# Editing a minibinder against an OmpH family protein

The target was an OmpH family outer membrane protein from Blattabacterium.

Target sequence: MKKNTILYCLLFFLFFGIFGKGRSLHSKECNQKIVCLNSLILVEKMPEFYKAQKELDKLSKNHENTLEKLAKEFHKKAEKFQKNKNPILKKELEILQARAHAYQKNAADDLAKKQNNLLNPIYKKIENAINRVMDKDQTIIRVDDCSPGKGVLVNKGIDITEEVKKELGI

Starting minibinder sequence: MNLYQFRLQLLQFIISIEYIIVMIIDEADKRSGGKGSKKKEKEVKEIVKSMRSFMDDAMDEYERMKKQLHL

Predicted complex (target, then binder):
Amino acid sequence: MKKNTILYCLLFFLFFGIFGKGRSLHSKECNQKIVCLNSLILVEKMPEFYKAQKELDKLSKNHENTLEKLAKEFHKKAEKFQKNKNPILKKELEILQARAHAYQKNAADDLAKKQNNLLNPIYKKIENAINRVMDKDQTIIRVDDCSPGKGVLVNKGIDITEEVKKELGI
Amino acid sequence: MNLYQFRLQLLQFIISIEYIIVMIIDEADKRSGGKGSKKKEKEVKEIVKSMRSFMDDAMDEYERMKKQLHL
């Protein structure tokens, strides 16, 4: 009875050892991985991103200067209206407020459109570089943006930022 | 959300608030016959001045943050 119990335990251990190894080898597709990329490091090194920022800063400044002029004009007319409650001045204030509101909407759309036109080619260039890295390493199935404020709170995964920099030639 | 649009929106917002305050004071002056309006005009002036100062401080802080982040 004691011999049979020991033999049964030994066979049981050998059985688990064999099955464990076999299953582990055939799960290579379970080595698929999600990696991360710091997009801020990439764009910081791209000269076309710097040029795009300068163009957007200039356009933004021009629109801000126009709205600041409208704000100063409105304030001066508002002071005059407070001293002399003229119906003509009241209508001028109403028109000027409406002009400022319309200008802000048009300027915001202009900035958004310019930003998309300048930045979308840059994002596509980065996307293409990421795809080339993924083509070279088929175990990568997803790339997350791990730059600060992009929704990844803790990152202990593989970072491919340097590989993507190499693909971009930066 | 867009950083470039934020400054434009603050500028337009200040104009809209100044307009609303001026129209409220005008309606109040019409109801009171215009007699006590000097005191109310001084109060409006101080409110508008404070709001412009607040806007200038907010814009300065925003520009500082933008420069520090290189954005």
């Amino acid at each position: 009875m004691k011999k049979n119990t020991i033999l049964y335990c030994l066979l049981f251990f050998l059985f688990f050892g064999i099955f464990g190894k076999g299953r582990s080898l055939h799960s290579k597709e379970c080595n698929q991985k999600i990696v991360c990329l710091n997009s801020l490091i990439l764009v910081e090194k791209m000269p076309e991103f710097y040029k795009a920022q300068k163009e957007l800063d200039k356009l933004s400044k021009n629109h801000e200067n126009t709205l600041e002029k409208l704000a100063k004009e409105f304030h001066k007319k508002a002071e005059k209206f407070q001293k002399n409650k003229n119906p003509i001045l009241k209508k001028e204030l109403e028109i000027l407020q409406a002009r400022a509101h319309a200008y802000q909407k048009n300027a915001a759309d202009d900035l958004a459109k310019k930003q998309n036109n300048l930045l979308n080619p840059i994002y596509k260039k980065i996307e293409n570089a990421i795809n080339r890295v993924m083509d070279k390493d088929q175990t990568i199935i997803r790339v997350d943006d791990c730059s600060p404020g992009k929704g990844v709170l803790v990152n202990k995964g593989i970072d491919i930022t340097e590989e993507v920099k190499k693909e971009l030639g930066i | 959300m867009n950083l470039y649009q934020f400054r434009l929106q603050l500028l337009q917002f200040i104009i809209s608030i100044e307009y609303i305050i001026v129209m409220i004071i005008d309606e109040a002056d019409k109801r009171s016959g215009g007699k006590g309006s000097k005191k109310k005009e001084k109060e409006v002036k101080e409110i508008v001045k404070s709001m412009r100062s607040f806007m200038d401080d907010a814009m300065d802080e925003y520009e500082r943050m933008k420069k520090q982040l290189h954005l």

All structures and binding effects described here were computed, and none was measured.

Step 1. The starting design, the first reference, received the edits Leu11 to Glu and Asp29 to Thr in its first helix. Leu11 had rested against target Glu64, Leu67 and Glu68, and Asp29 had formed a salt bridge with target Lys85. Modeling suggested that the binder lost affinity, and the edits were dropped. The variant could not be placed reliably on the target. A new carboxylate between two target glutamates was a likely cause, although removing the salt bridge may also have mattered.

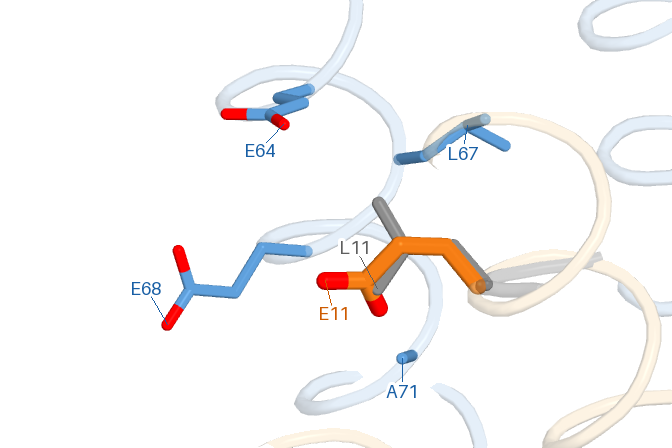
Binder Leu11 to Glu, with the old side chain in gray, the new one in orange, and target Glu64, Leu67, Glu68 and Ala71 in blue. Only one of the repeated predictions is pictured each time, with dashes for its possible hydrogen bonds; the discussion ignores those that don't recur across predictions.

Step 2. The edits Ile15 to Glu and Val22 to Leu also lay in the first helix. Ile15 had nestled among target Ala71, Phe74, Gln97 and Ala100, while Val22 had met target Phe81. With both applied, binding was predicted to weaken greatly, so the reference stood. No dependable bound structure emerged. Burying a charge in a mostly nonpolar patch probably cost much, but its effect could not be separated from that of the larger leucine.

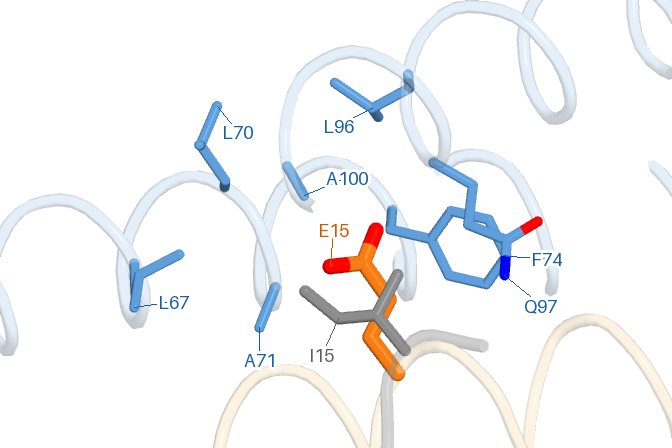
Binder Ile15 to Glu, with target Leu67, Leu70, Ala71, Phe74, Leu96, Gln97 and Ala100.

Step 3. Gln12 to Asp was combined with Tyr19 to Leu. Binder Gln12 had hydrogen-bonded to target His101 and touched Gln104, and binder Tyr19 had lain against target Phe74, Leu93, Glu94 and Gln97. This variant gained predicted affinity and became the reference. Both new residues kept the old partners. Binder Val22 now reached target Ala78 and Leu93, and binder Met23 reached target Glu94, although binder Leu11 left target Glu64 and binder Asp29 lost its salt bridge. The smaller leucine may have let the helix settle closer, but neither edit was tested alone.

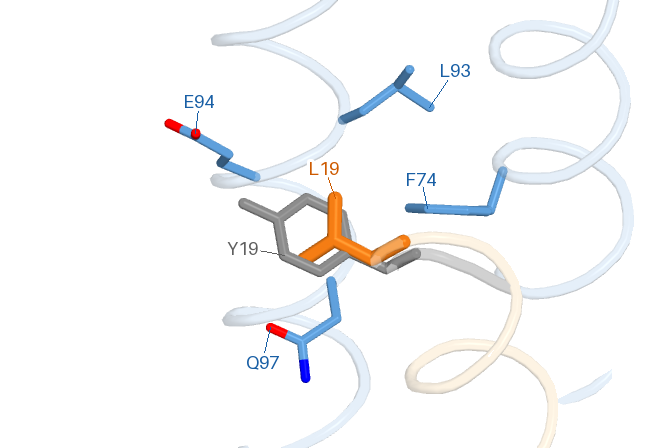
Binder Tyr19 to Leu, with target Phe74, Leu93, Glu94 and Gln97.

Step 4. Ile15 to Trp came with Leu71 to Phe at the binder's C-terminus. Ile15 had still occupied the patch around target Ala71 and Phe74, whereas Leu71 had only grazed target Gln53 and Asp57. Put simply, the edited binder was expected to stick far less tightly, and it was discarded. Its position on the target was uncertain. The bulky indole probably did not fit a space suited to isoleucine, though the terminal edit could have contributed.

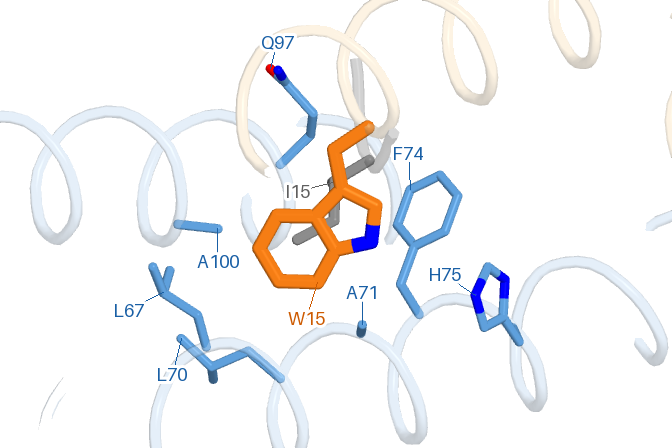
Binder Ile15 to Trp, with target Leu67, Leu70, Ala71, Phe74, His75, Gln97 and Ala100.

Step 5. Two neighbors in the binder's first helix changed, Glu18 to Lys and Leu19 to Ile. Glu18 had touched target Phe74 and hydrogen-bonded to His75, and Leu19 had covered target Phe74, Leu93, Glu94 and Gln97. The edits severely compromised computed affinity and were not kept. With no trustworthy complex to inspect, the reasons remained tentative. Lysine could not accept a hydrogen bond from histidine as glutamate could, and isoleucine, which branches nearer the backbone, may have fitted less well.

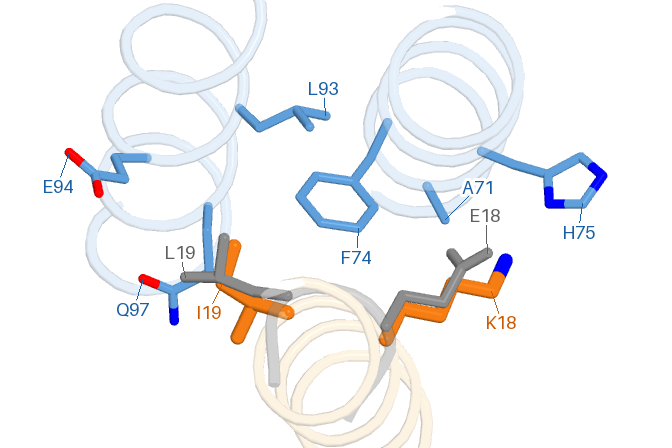
Binder Glu18 to Lys and Leu19 to Ile, with target Ala71, Phe74, His75, Leu93, Glu94 and Gln97.

Step 6. The single edit Glu41 to Thr replaced a second-helix residue that had formed a salt bridge with target Lys85. The variant's predicted binding fell short of the reference, which was retained. Thr41 made no lasting contact with the target. Binder Asp29 took over the salt bridge, while binder Val22 withdrew from target Ala78 and Leu93. The glutamate may therefore have helped to seat this end of the binder.

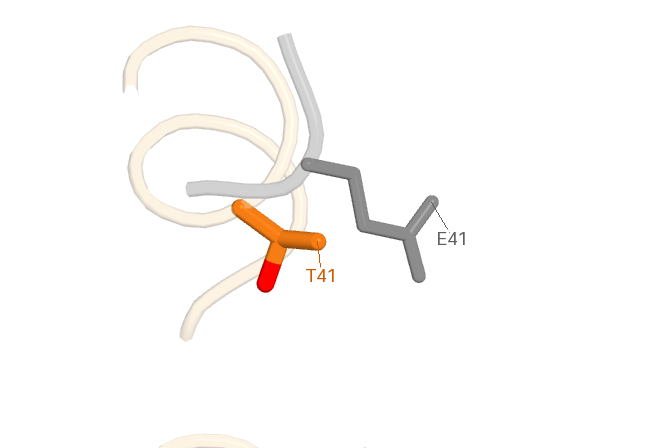
Binder Glu41 to Thr, with the old binder laid onto the new pose and no target residue near enough to draw.

Step 7. Met23 to Val and Ile25 to Phe altered the later part of the binder's first helix. Met23 had leaned on target Lys90 and Glu94, and Ile25 on target Gln82. Modeling indicated a loss of affinity, and neither edit was carried forward. Val23 only brushed target Lys90, and Phe25 found no stable partner. Binder Val22 and Asp26 also lost some packing. Valine seemed too short to replace methionine, and the added ring apparently offered nothing in return.

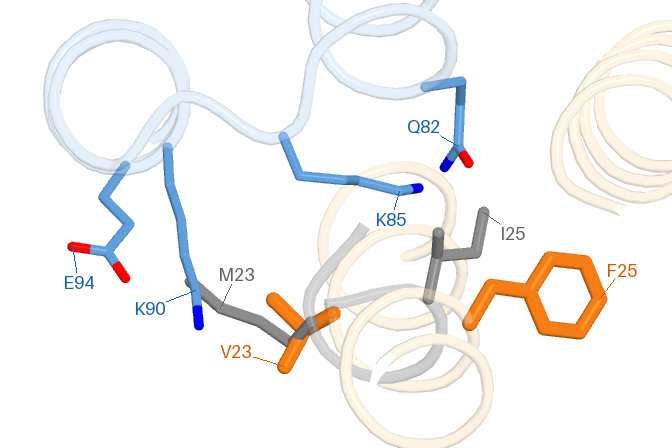
Binder Met23 to Val and Ile25 to Phe, with target Gln82, Lys85, Lys90 and Glu94.

Step 8. Met1 to Asn changed the binder's N-terminal residue, which had made no persistent contact with the target. With this edit, binding was predicted to strengthen, and the variant became the reference. Asn1 formed a backbone hydrogen bond with target Gln115, while binder Asn2 lost its bond to that residue and binder Gln5 lost its bond to the backbone of target Ala108. A polar residue may have suited the exposed terminus, but this exchange of contacts did not clearly explain the gain.

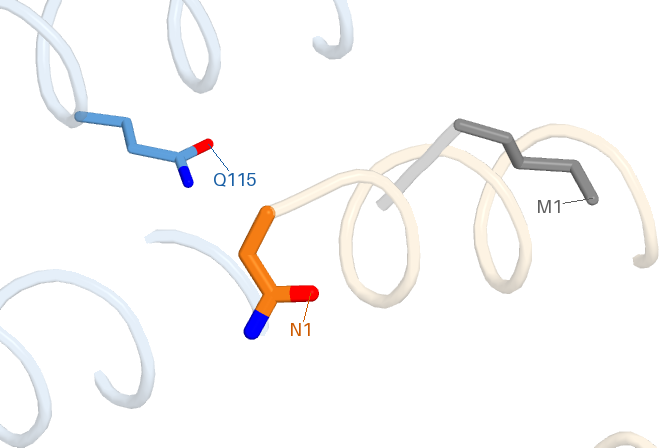
Binder Met1 to Asn near target Gln115, with the old binder laid onto the new pose.

Step 9. Gln9 to Glu added a charge at a first-helix position that had lightly touched target Gln104. The variant kept about the same predicted affinity, and the reference was unchanged. Glu9 made the same glancing contact, and binder Asn1 gained packing against target Gln115. Position 9 probably lay too near the rim of the interface for the charge to matter.

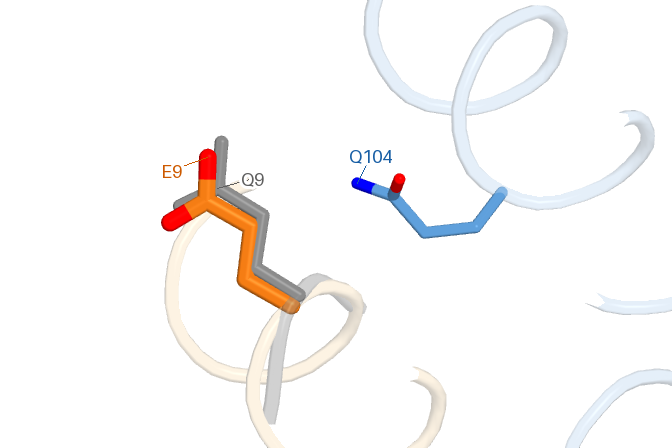
Binder Gln9 to Glu, with target Gln104.

Step 10. Leu11 to Asn was paired with Arg52 to Lys in the binder's second helix. Leu11 had pressed against target Leu67 and Glu68, and Arg52 had hydrogen-bonded to target Gln82. In short, the binder was predicted to hold on far less tightly, and both edits were set aside. No binding arrangement could be assigned with confidence. As in step 1, a polar residue at position 11 probably sacrificed nonpolar packing, though the shorter lysine might also have missed target Gln82.

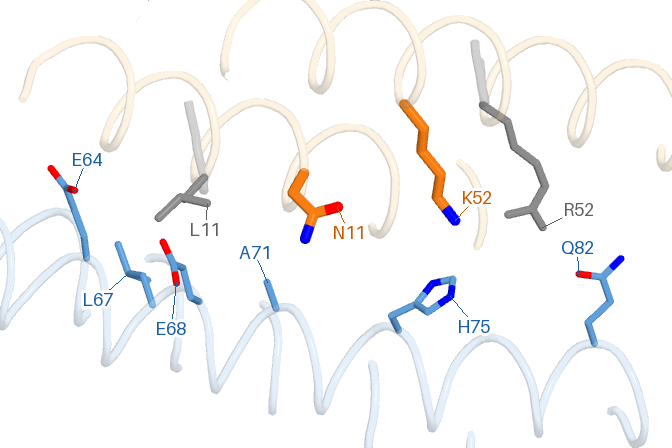
Binder Leu11 to Asn and Arg52 to Lys, laid onto the earlier design's pose, with target Glu64, Leu67, Glu68, Ala71, His75 and Gln82.

Step 11. Tyr4 to Ala was made alone, near the start of the binder's first helix. The tyrosine had spread across target Leu56, Asp57, Ser60 and Leu111 and hydrogen-bonded to Asp57. The edit sharply reduced computed affinity and was rejected. Ala4 scarcely reached target Ser60 and Glu64. Other contacts rearranged, with binder Arg7 exchanging a hydrogen bond to target Ser60 for a salt bridge to target Glu68. Tyr4 thus appeared to be an anchor whose ring and hydroxyl a methyl group could not replace.

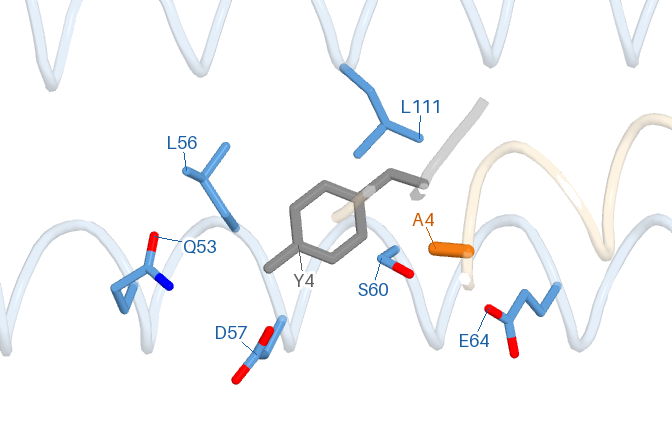
Binder Tyr4 to Ala, with target Gln53, Leu56, Asp57, Ser60, Glu64 and Leu111.

Step 12. Leu69 to Ala and Leu71 to Gln changed the binder's C-terminal end. Leu69 had skimmed target Asp57, and Leu71 by then had no consistent partner. The variant outperformed the reference in predicted binding and replaced it. Neither new residue engaged the target more than before, but binder His70, between them, gained a hydrogen bond to target Glu64. Removing two little-used leucines may have let the tail settle more favorably, although the share of each edit was unknown.

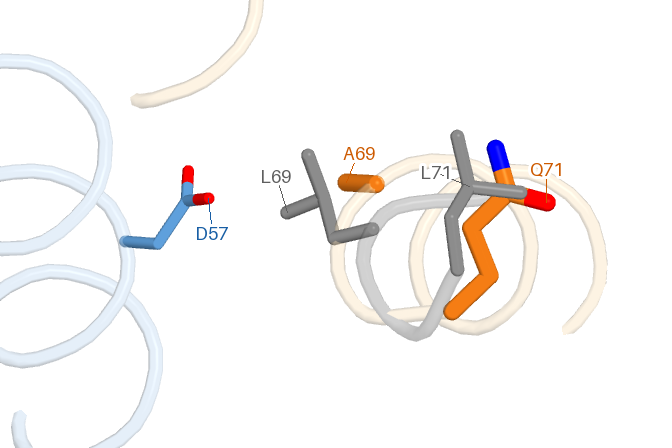
Binder Leu69 to Ala and Leu71 to Gln, with target Asp57.

Step 13. Leu19 to Ile was now combined with Tyr62 to His in the binder's second helix. Leu19 had contacted target Phe74, Leu93, Glu94 and Gln97, and Tyr62 had both touched and hydrogen-bonded to target Glu68. Modeling suggested that affinity fell, so the reference stayed. Ile19 kept the same partners, while His62 hydrogen-bonded to target Glu64 instead. Binder His70 lost its bond to that glutamate, binder Ser16 lost its bond to target Gln97, and binder Tyr4 left target Leu111. Either edit could have unsettled these surrounding contacts.

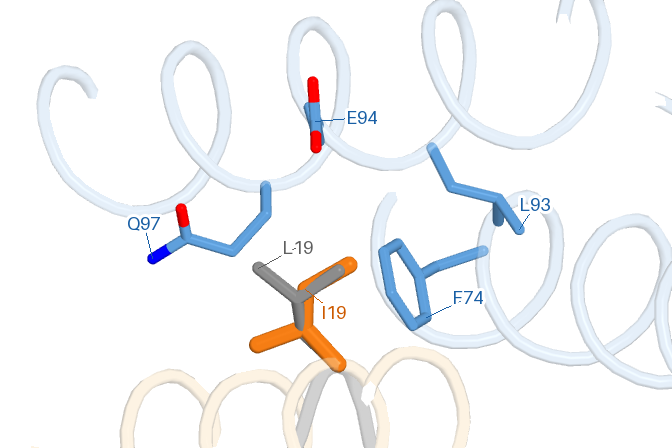
Binder Leu19 to Ile, with target Phe74, Leu93, Glu94 and Gln97.

Step 14. Asp29 to Glu lengthened an acidic side chain, late in the binder's first helix, that had rested against target Lys85. Binding was expected to persist essentially unchanged, and the edit was not adopted. Glu29 met the same lysine. With the charge preserved and the partner flexible, an extra methylene group was probably easy to accommodate.

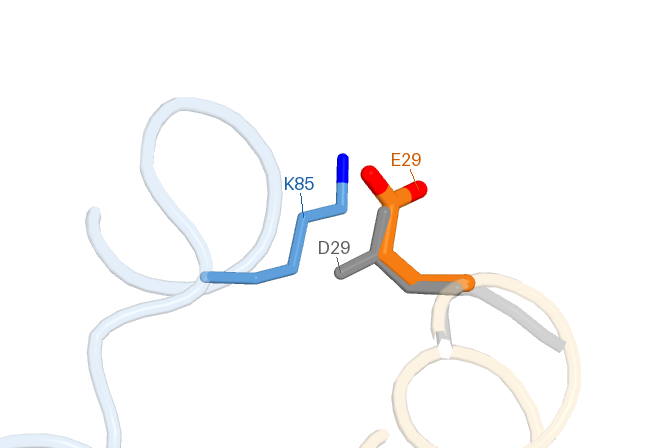
Binder Asp29 to Glu, with target Lys85.

Step 15. Glu18 to Gln accompanied Leu19 to Tyr, which restored the binder's original residue. Glu18 had touched target Phe74, His75 and Ala78, with a hydrogen bond to His75, and Leu19 had sat among target Phe74, Leu93, Glu94 and Gln97. The variant lost predicted affinity and was dropped. Gln18 kept the hydrogen bond but no longer reached target Ala78, and Tyr19 kept the leucine's partners. The result fitted a preference for leucine at 19, as step 3 had hinted, but neutralizing position 18 was another possible cause.

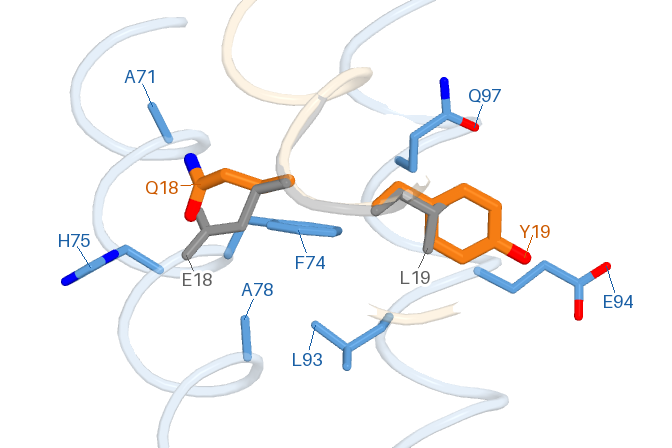
Binder Glu18 to Gln and Leu19 to Tyr, with target Ala71, Phe74, His75, Ala78, Leu93, Glu94 and Gln97.

Step 16. Leu19 to Arg was joined by His70 to Ser. Binder Leu19 had filled the site beside target Phe74 and Leu93, while binder His70 had lain against target Asp57 and Lys61 and hydrogen-bonded to Glu64. Put simply, the modeled binder stuck far less tightly, and the reference remained. The binder shifted on the target, and neither new residue held a steady contact. A long, charged arginine probably suited the partly nonpolar site poorly, and losing the histidine's contacts may have added to the cost.

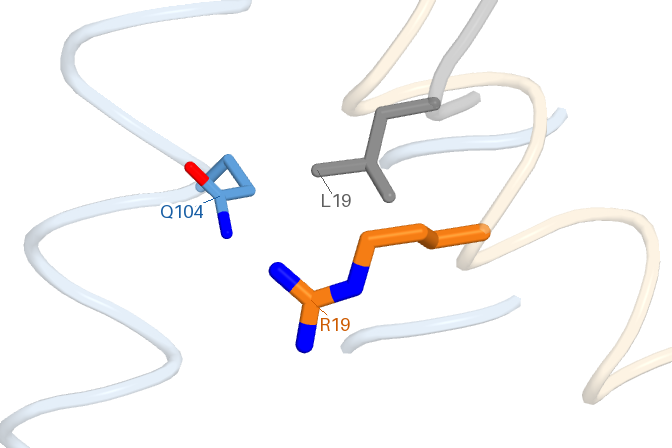
Binder Leu19 to Arg, with the old binder laid onto the new pose and target Gln104 drawn.

Step 17. Asp26 to Tyr and Asp29 to Leu replaced two acids in the binder's first helix. Asp26 had touched target Phe81 and formed a salt bridge with Lys90, and Asp29 had adjoined target Lys85. The edits heavily compromised predicted affinity and were discarded. The modeling did not settle on a credible complex. Removing negative charge opposite two target lysines was a plausible cause, perhaps compounded by the larger side chains.

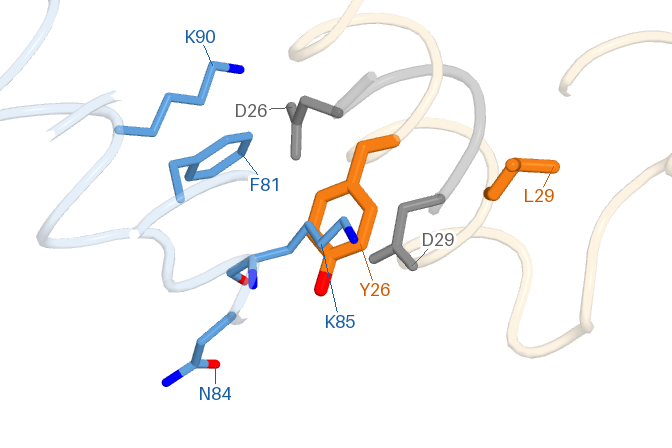
Binder Asp26 to Tyr and Asp29 to Leu, laid onto the earlier design's pose, with target Phe81, Asn84, Lys85 and Lys90.

Step 18. Leu11 to Arg was made alone, where the binder's leucine had met target Leu67 and Glu68. The variant's computed binding fell far below that of the reference, which was kept. Its bound geometry could not be established. Although arginine might have paired with the nearby target glutamates, acidic, neutral polar and basic replacements had now all accompanied losses. Position 11 most likely needed to supply nonpolar packing against target Leu67.

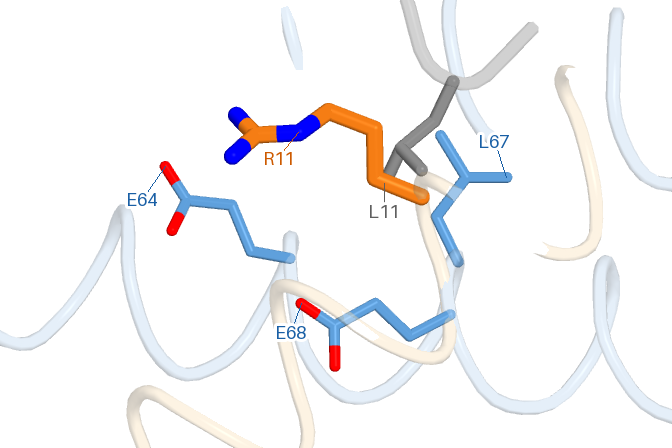
Binder Leu11 to Arg, laid onto the earlier design's pose, with target Glu64, Leu67 and Glu68.

The best design overall was the reference from step 12, carrying Met1 to Asn, Gln12 to Asp, Tyr19 to Leu, Leu69 to Ala and Leu71 to Gln. It was predicted to bind far better than the starting design, and its interface was modeled with confidence.

Final minibinder sequence: NNLYQFRLQLLDFIISIELIIVMIIDEADKRSGGKGSKKKEKEVKEIVKSMRSFMDDAMDEYERMKKQAHQ

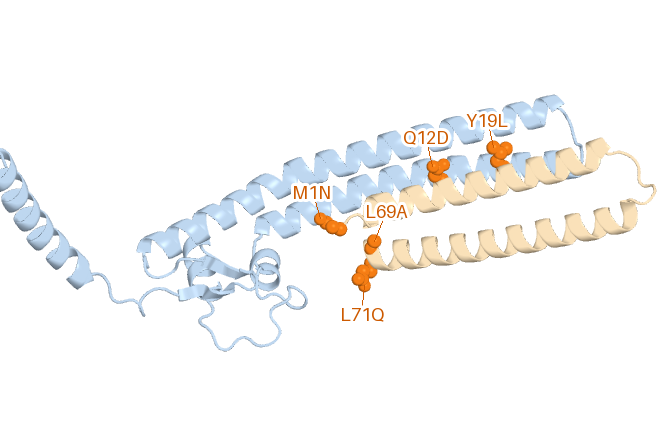
The whole final complex, with the target in pale blue, the binder in pale orange and the side chains that differ from the start as orange spheres.

The predictions favored a binder whose first helix laid a well-fitted nonpolar stripe along the target. Binder Tyr4 supplied a ring for target Leu56 and Leu111 and a hydrogen bond to Asp57, while binder Leu11 covered target Leu67; single edits supported both. Paired edits suggested medium-sized aliphatic residues near target Phe74, namely isoleucine at binder position 15 and leucine at 19, with binder Val22 and Met23 extending the stripe.

Around this stripe, the favored designs matched the target's polar groups. Binder Asp12 and Glu18 hydrogen-bonded to target His101 and His75, and acids at binder positions 26, 29 and 41 complemented the region of target Lys85 and Lys90. Small or polar residues suited the loosely engaged ends of the binder, and conservative edits at positions 9 and 29 mattered little. The predictions argued against polar residues at binder position 11, truncation at 4 and loss of the acid at 41. Less directly, because the edits came in pairs, they disfavored charge at 15 or 19, a bulky ring at 15, and hydrophobic replacements for the acids at 26 and 29.